Side-chain substitutions in a minibinder against a cellobiose-specific PTS IIB component

A surface that mixes exposed methionines with charged and polar groups poses a double problem: a binder has to cover flexible, nonpolar side chains while leaving their polar neighbours access to water or a hydrogen-bonding partner. The site considered here, on the cellobiose-specific IIB component of the phosphotransferase system (PTS) from Marinilactibacillus, was of this kind. Every structure and binding outcome described below was computed, not measured.

Target sequence: MSRKHILLICATGMSTNMLVSKMRKAAEKHKLEVNITAVSANDADARLISEEIDIILLGPQVRYMKSKFLKKVEEKQIEVHVIETKDYGMMNADKILLEVLNGTEKNTDE

Starting sequence of the 93-residue helical binder: SEKRERLIKRFVKRIEKLYDLLEEEAETEEIKEQIREVKEDFEEIIELAVKERGPLKYFVEAFADEILELMKKYGVDVEEFVKKLEEFVKVNQ

Co-folded model of the target and the binder:
């Protein structure tokens, strides 16, 4: 049984850790088997090499990097999504988690 | 309230423009002016978050450190912003 691994890429700090914690709690509440971790944009490449990632979530601060990450993972089975700025600000962890795992198809947002 | 929703919407537009200017490596003065606009909206968000027990506290927690760092980096005066943040922290303990 393979657990999905969601990698949040954004500025590292207190707000990032809080969102990860809330998403982990949402996963427990919904009985979803996922690993959720975070990394800064500067360290993202190393993390993608060292770990198997299924879903990249970009914070609003780095949303411009979506096309960069899509190119990096185009030969892998890795989804790339951007967190909406309002959802990030509201810490809408349940919404973010469920939309990503239920197959949100917004792969071409600009 | 409608006032709160308009403020959030305006802040979201302004901080997204700031992110775009940073990525474009726009001129320092242009970035600094956008930081001031973001600062003004965010100070109002902090004031409302102090007065209201609702979701605005999450906005403060989500963006405050980043905005403060950008203000310091680009030389925007932080004194009033820090005072408002200190009041927010005190109320939310």
């Amino acid at each position: 049984m393979s657990r999905k691994h969601i990698l949040l890429i954004c500025a590292t700090g207190m707000s990032t850790n809080m969102l990860v914690s809330k998403m982990r709690k949402a996963a427990e509440k919904h009985k979803l088997e996922v690993n959720i971790t975070a990394v800064s944009a500067n360290d993202a490449d190393a993390r993608l090499i060292s770990e198997e990632i299924d879903i990249i979530l970009l914070g609003p601060q780095v949303r411009y990097m979506k096309s960069k990450f899509l190119k990096k993972v185009e030969e892998k089975q890795i989804e790339v999504h951007v967190i909406e700025t309002k959802d990030y600000g509201m810490m809408n962890a349940d919404k973010i988690l469920l939309e990503v795992l239920n197959g949100t198809e917004k792969n071409t947002d600009e | 309230s409608e006032k709160r929703e308009r403020l959030i919407k305006r802040f979201v537009k302004r901080i997204e423009k700031l992110y775009d200017l940073l990525e474009e490596e726009a001129e320092t003065e242009e970035i600094k002016e956008q930081i001031r606009e973001v600062k003004e909206d965010f100070e109002e968000i902090i004031e409302l978050a102090v007065k209201e027990r609702g979701p605005l506290k999450y906005f403060v927690e989500a963006f405050a450190d980043e905005i403060l760092e950008l203000m310091k980096k680009y030389g925007v005066d932080v004194e009033e912003f820090v005072k408002k943040l200190e009041e927010f922290v005190k109320v939310n303990q």

In the starting model, binder helix 1 supplied salt bridges from Glu5 to target Lys86 and from Glu16 and Asp20 to target Arg63. Val12 and Glu16 rested on target Thr85, Tyr19 on target Pro60 and Gln61, and Glu23 on target Tyr64. From helix 3, Pro55, Tyr58, Phe59, Ala62 and Phe63 covered the target stretch from Tyr88 to Met91. Each variant was made from the running best, initially this design, and compared with it. Residues belong to the binder unless assigned to the target.

Asp20Ile/Glu66Ala was predicted to bind far worse. Asp20 had paired with target Arg63, and Glu66, in helix 3, had hydrogen-bonded to target Gln61. Neither nonpolar replacement could offer such an interaction, a plausible cause of the decline, although the variant could not be placed reliably on the target.

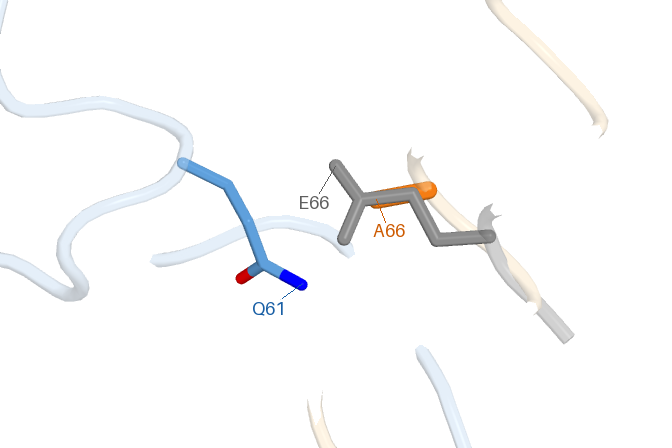
Glu66Ala is shown beside target Gln61, with the old side chain in gray, the new one in orange and the target in blue. Only one of the repeated predictions is pictured each time, with dashes for its possible hydrogen bonds; a bond that most other predictions lack is treated as absent in the text.

Glu16Asp/Phe63Trp also gave far worse predicted binding, with no dependable model of the complex. Glu16 had linked target Arg63 and Thr85, while Phe63 had lain against target Thr85, Tyr88 and Gly89. The shorter aspartate may have fallen short of its partners, or the larger indole may have been crowded.

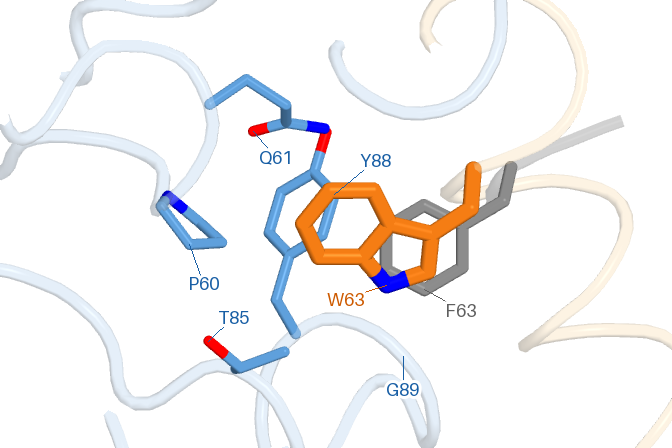
Phe63Trp is shown with target Pro60, Gln61, Thr85, Tyr88 and Gly89.

The Glu16Arg/Ala62Thr variant was predicted to bind worse. Arg16 still leaned on target Arg63 and Thr85, but placed a positive charge beside the arginine where there had been a salt bridge. Thr62 kept alanine's contact with target Tyr88, reached target Gly89 and Met91, and hydrogen-bonded to the glycine backbone. Charge repulsion probably outweighed these additions.

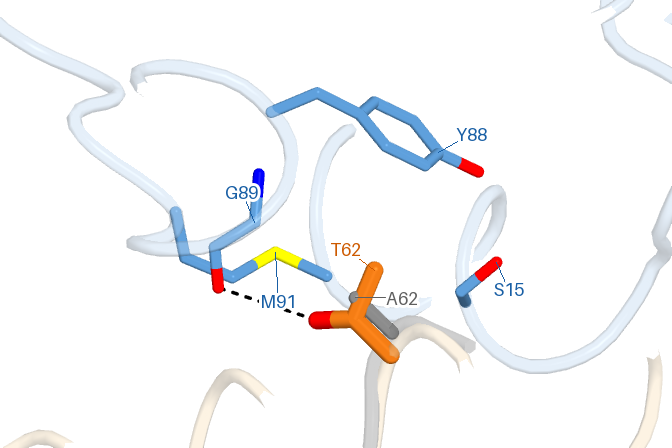
Ala62Thr is shown among target Ser15, Tyr88, Gly89 and Met91.

With Glu5Asp/Glu61Arg, predicted binding was about the same, and the starting design was retained. Asp5 lost the salt bridge to target Lys86, suggesting that this pair mattered little. At position 61 in helix 3, arginine only grazed target Ser15 and Met18, as glutamate had.

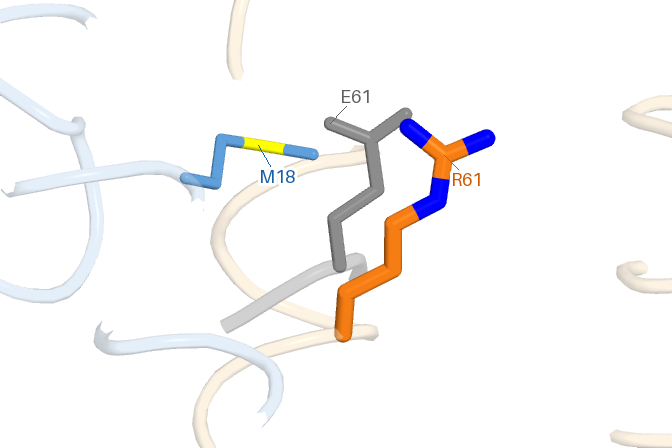
Glu61Arg is shown near target Met18.

Asp20Thr/Glu61Tyr was predicted to bind better and became the running best. Tyr61 settled against target Met18, which glutamate had scarcely reached. Thr20 replaced the salt bridge to target Arg63 with a hydrogen bond, and Glu16 stopped packing against that arginine. An aromatic face suits the polarizable thioether of methionine, making the tyrosine an attractive explanation, but the two substitutions were not tested separately.

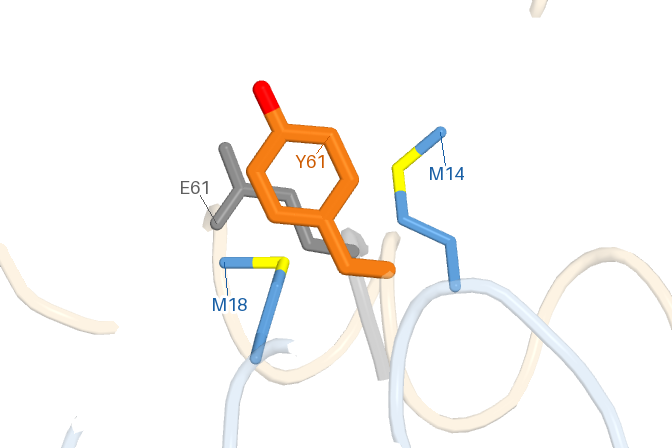
Glu61Tyr is shown with target Met14 and Met18.

Leu48Phe/Tyr61His left predicted binding essentially unchanged and was not adopted. His61 maintained the packing against target Met18, so a smaller ring appeared to serve. Position 48, in helix 2, had no persistent contact with the target as either leucine or phenylalanine.

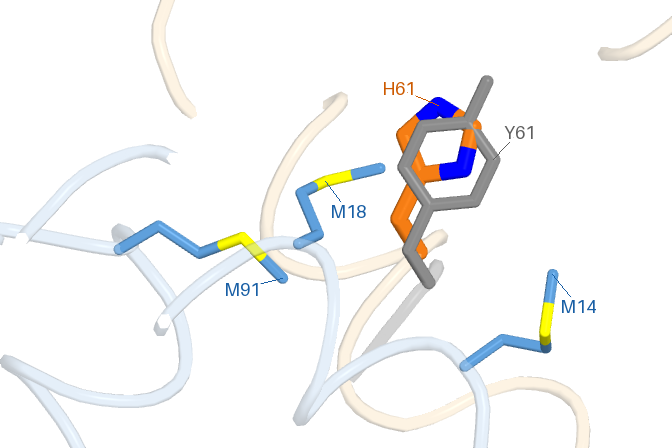
Tyr61His is shown with target Met14, Met18 and Met91.

Tyr58Leu/Phe63Asn was predicted to bind far worse, and its position on the target was uncertain. Tyr58 had nestled among target Met18, Lys22, Met90 and Met91 and hydrogen-bonded to the lysine, while Phe63 had covered target Thr85, Tyr88 and Gly89. Exchanging both rings for smaller side chains, one of them polar, presumably removed much of the packing surface of helix 3.

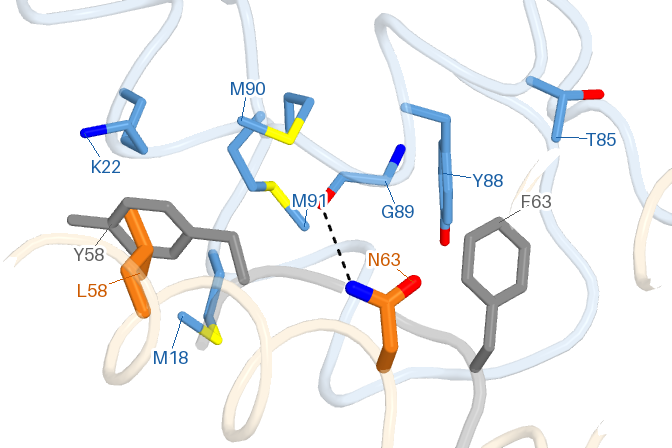
Tyr58Leu/Phe63Asn is shown with target Met18, Lys22, Thr85 and Tyr88 through Met91.

For Ile8Phe/Tyr61Asn, the prediction was again far worse binding. Asn61 merely brushed target Ser15 and Met18, giving up the tyrosine's packing. In helix 1, Phe8 touched target Met90 where isoleucine had touched target Lys86, and Tyr19 lost a contact with target Arg63. Uncovering the methionine may have contributed, as may a disturbance of helix 1 by the bulkier residue.

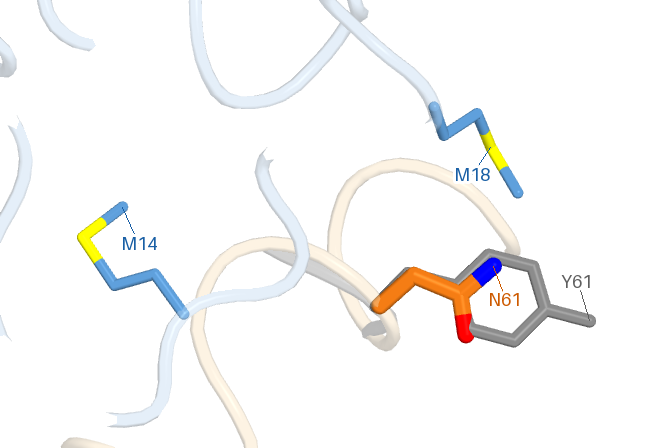
Tyr61Asn is shown beside target Met14 and Met18.

Phe59Lys/Ala62Ser was predicted to bind far worse and yielded no trustworthy arrangement of the two proteins. Phe59 had packed over target Gly89 and Met90, with its main chain hydrogen-bonded to that of the glycine, and Ala62 had touched target Tyr88. Burying a charge and a hydroxyl in this largely nonpolar patch was probably costly.

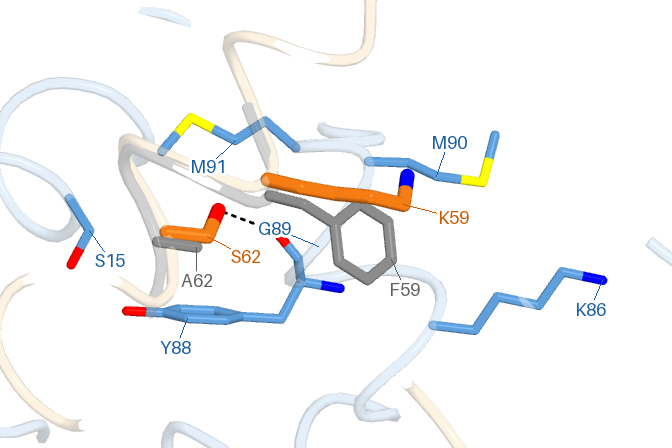
Phe59Lys/Ala62Ser is shown with target Ser15, Lys86 and Tyr88 through Met91.

Asp65Glu/Phe81Val gave better predicted binding, and both substitutions were carried forward. Asp65, in helix 3, had lacked a stable partner, whereas glutamate, longer by one methylene, hydrogen-bonded to the backbone of target Met14. Position 81, in helix 4, made no lasting target contact before or after. The added reach could explain the gain, though an indirect effect of Val81 could not be excluded.

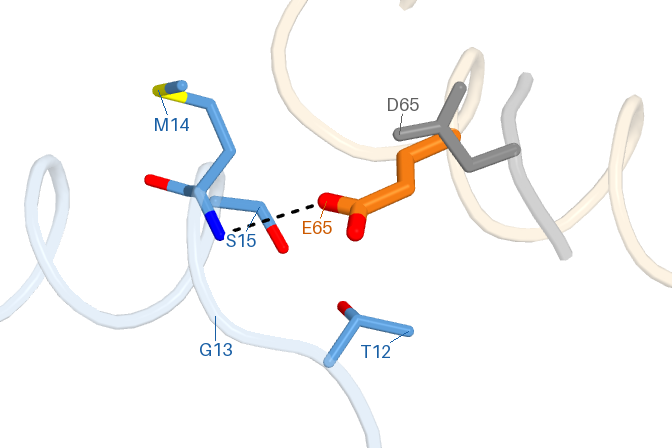
Asp65Glu is shown with target Thr12, Gly13, Met14 and Ser15.

The Val12Ser/Phe63Val variant was predicted to bind far worse, without a well-defined complex. Val12 had rested against target Thr85 and Lys86, and Phe63 against target Thr85, Tyr88 and Gly89. Both substitutions reduced nonpolar bulk around the same threonine, which probably left it poorly enclosed between binder helices 1 and 3.

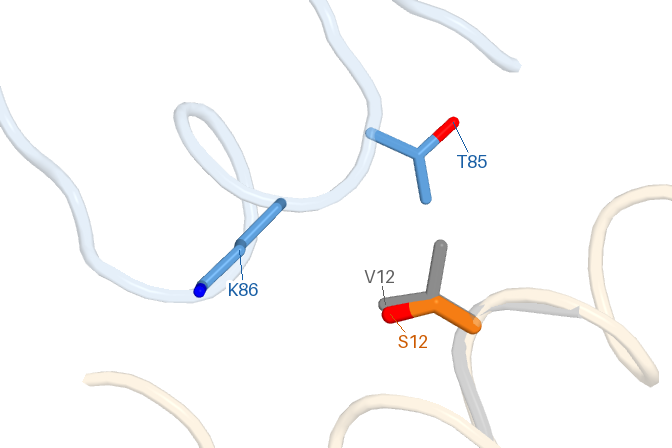
Val12Ser is shown with target Thr85 and Lys86, with the variant superimposed on the earlier design's pose.

Glu16Gln/Tyr61Lys was likewise expected to bind far worse. Glu16 had made a backbone hydrogen bond with target Arg63 and a hydrogen bond to target Thr85; glutamine touched both residues but made neither bond. A salt bridge between Glu23 and target Arg63 also disappeared. Lys61 still lay against target Met18, so the decline may have reflected the lost polar interactions, or a flexible, charged chain covering methionine less well than a ring.

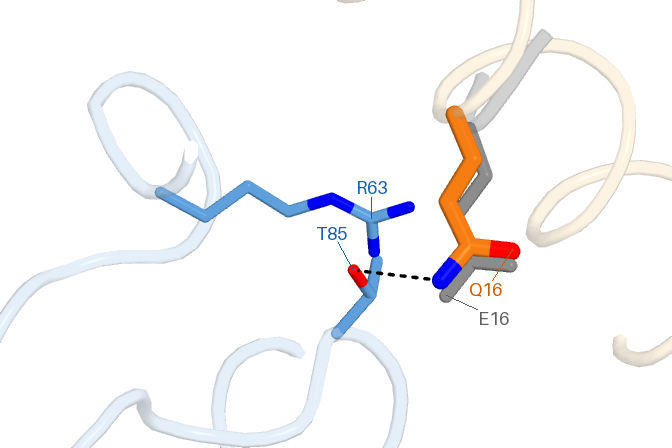
Glu16Gln is shown with target Arg63 and Thr85.

Leu48Arg/Ala62Met was predicted to bind better and took over as the running best. Ala62 had reached only target Tyr88 and Gly89, whereas methionine extended to target Ser15, Leu19 and Met91 as well. Tyr61 gained contact with target Met91, although Tyr58 no longer packed against target Lys22 and Glu65 lost its bond to target Met14. A long, adaptable nonpolar chain seemed to fill space that alanine had left open. Arg48, like leucine, had no regular target partner, but its contribution was not isolated.

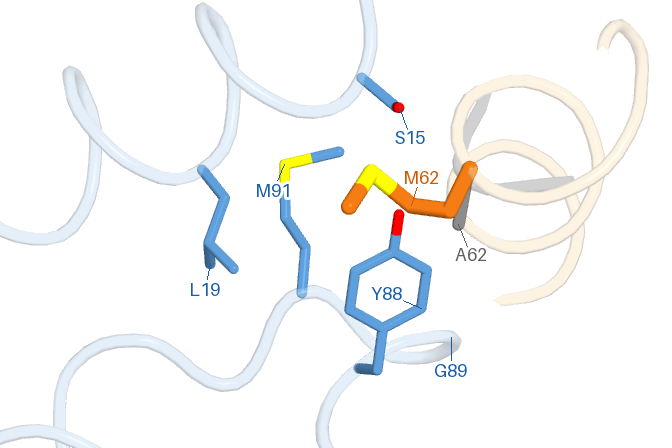
Ala62Met is shown among target Ser15, Leu19, Tyr88, Gly89 and Met91.

Predicted binding was far worse for Glu16Ser/Phe63Tyr. Ser16 retained the backbone hydrogen bond with target Arg63 but lost both packing and hydrogen bonding to target Thr85. Tyr63 stayed on target Tyr88 and Gly89 and exchanged packing against the threonine for a hydrogen bond to its backbone. The new bond apparently did not make up for the looser fit around that residue.

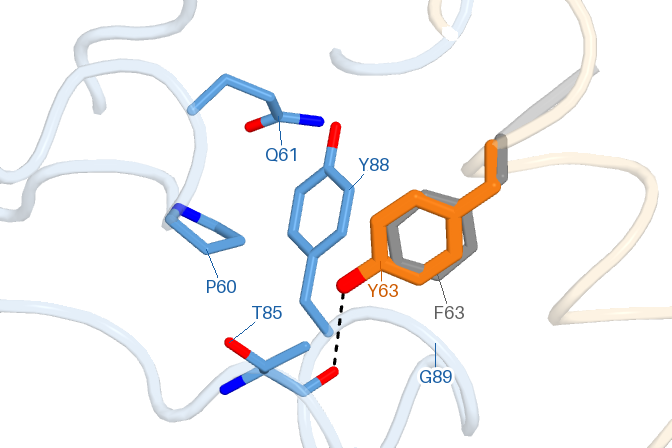
Phe63Tyr is shown with target Pro60, Gln61, Thr85, Tyr88 and Gly89.

Ile15Val/Glu16Pro was predicted to bind far worse. Val15 made firmer contact with target Thr85 than isoleucine had, and Pro16 also touched it, but the hydrogen bonds from position 16 to target Arg63 and Thr85 were gone. Tyr61 also parted from target Met91. Proline lacks a backbone amide hydrogen and may additionally have destabilized helix 1.

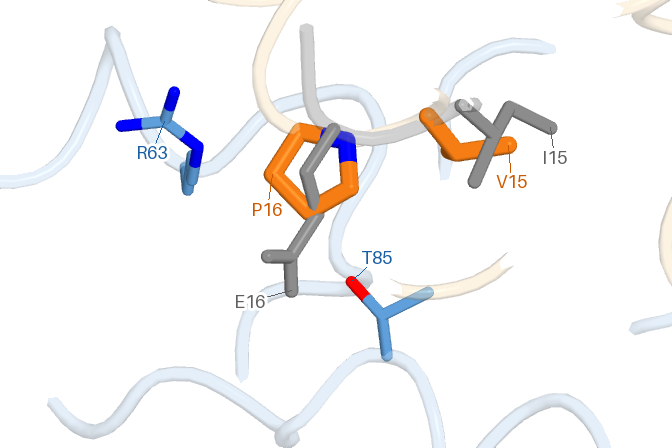
Ile15Val/Glu16Pro is shown beside target Arg63 and Thr85.

Glu23Leu/Phe59Leu produced far worse predicted binding, although each leucine kept its predecessor's packing partners. Leu23 remained on target Tyr64 but could not form the salt bridge to target Arg63, which also lost its bond to Thr20. Leu59 remained on target Gly89 and Met90 without the main-chain hydrogen bond. Ile8 moved from target Lys86 to target Met90, and Met62 withdrew from target Leu19, suggesting a change in how the whole binder sat.

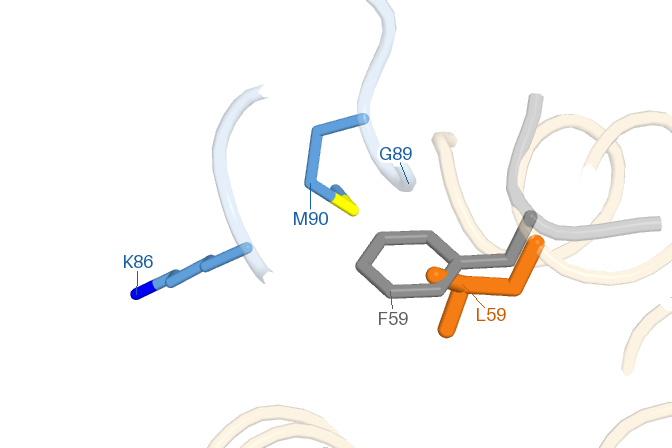
Phe59Leu is shown with target Lys86, Gly89 and Met90.

Val12Glu/Ile15Leu was predicted to bind far worse, a result the local contacts did not explain. Glu12 lay against target Thr85 and Lys86 as valine had, and position 15 still only skimmed the threonine. Farther away, Glu23 lost its salt bridge to target Arg63 and Tyr61 its contact with target Met91. Partial burial of the new carboxylate was one possible cause.

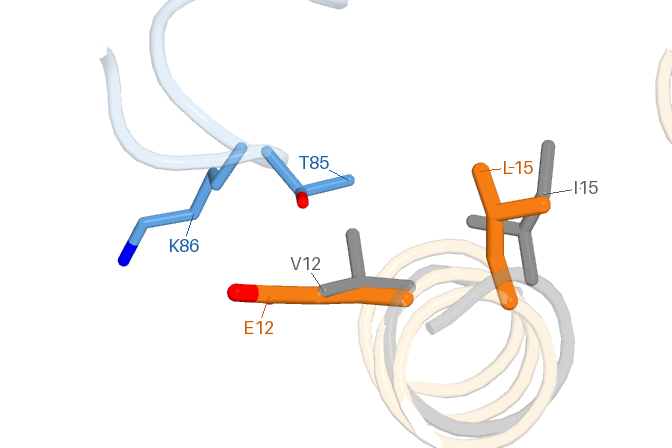
Val12Glu/Ile15Leu is shown with target Thr85 and Lys86.

Tyr58Glu/Phe59Arg was predicted to bind far worse despite new polar interactions. Glu58 formed a salt bridge with target Lys22 and touched target Met18 and Met91, leaving target Met90. Arg59 hydrogen-bonded to the backbone of target Gly89 and Met90, replacing the former bond between main chains. In helix 1, Glu16 traded its backbone bond with target Arg63 for a salt bridge, Tyr19 lost that arginine, and the contacts of Ile8 and Val12 shifted. Charged groups seemed to be poor replacements for rings over this methionine-rich surface.

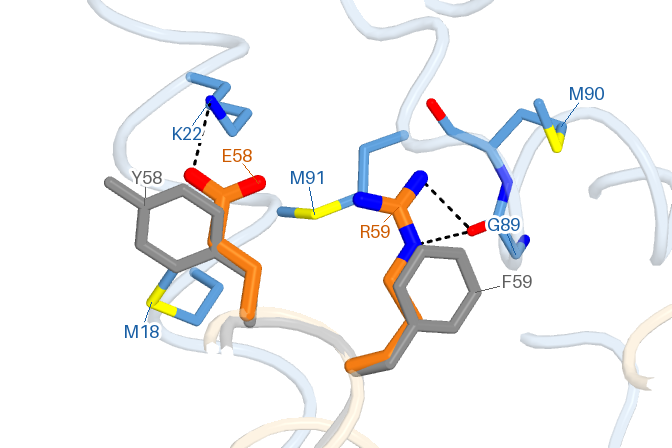
Tyr58Glu/Phe59Arg is shown with target Met18, Lys22, Gly89, Met90 and Met91, with the old binder superimposed on the new pose.

The best design overall combined Asp20Thr/Glu61Tyr, Asp65Glu/Phe81Val and Leu48Arg/Ala62Met. It was predicted to bind far better than the starting design, and its interface was modelled with confidence.

Final sequence: SEKRERLIKRFVKRIEKLYTLLEEEAETEEIKEQIREVKEDFEEIIERAVKERGPLKYFVYMFAEEILELMKKYGVDVEEVVKKLEEFVKVNQ

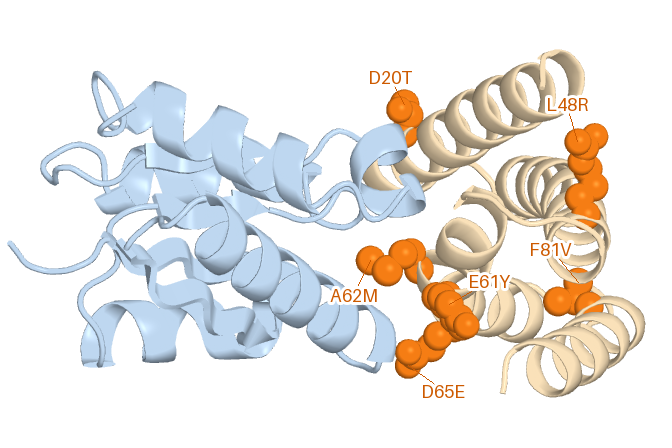
The final complex is shown with the target in pale blue, the binder in pale orange and the side chains that differ from the start as orange spheres.

Because substitutions came in pairs, preferences at single positions remained inferences. On helix 3, the predictions favored broad nonpolar coverage: Tyr58 and Phe59 over target Gly89 through Met91, with the main-chain hydrogen bond intact, and Phe63 against target Thr85, Tyr88 and Gly89. They also favored a ring at position 61, tyrosine or histidine, against target Met18, and a long nonpolar side chain such as methionine at position 62, reaching target Leu19 and Met91.

On helix 1, the favored pattern was a compact nonpolar Val12 and a hydrogen-bonding Glu16 at target Thr85, with Tyr19, Thr20 and Glu23 gathered around target Arg63. From helix 3, Glu66 supplied a polar partner for target Gln61. The salt bridge from Glu5 appeared dispensable, and Arg48, Glu65 and Val81 had no clear role in the final interface. The predictions disfavored variants that put charges in place of the nonpolar or aromatic residues at positions 12, 58 and 59, altered Phe63, or replaced Glu16, even conservatively. Added hydrogen bonds and salt bridges did not improve predicted binding when aromatic packing was given up to make them.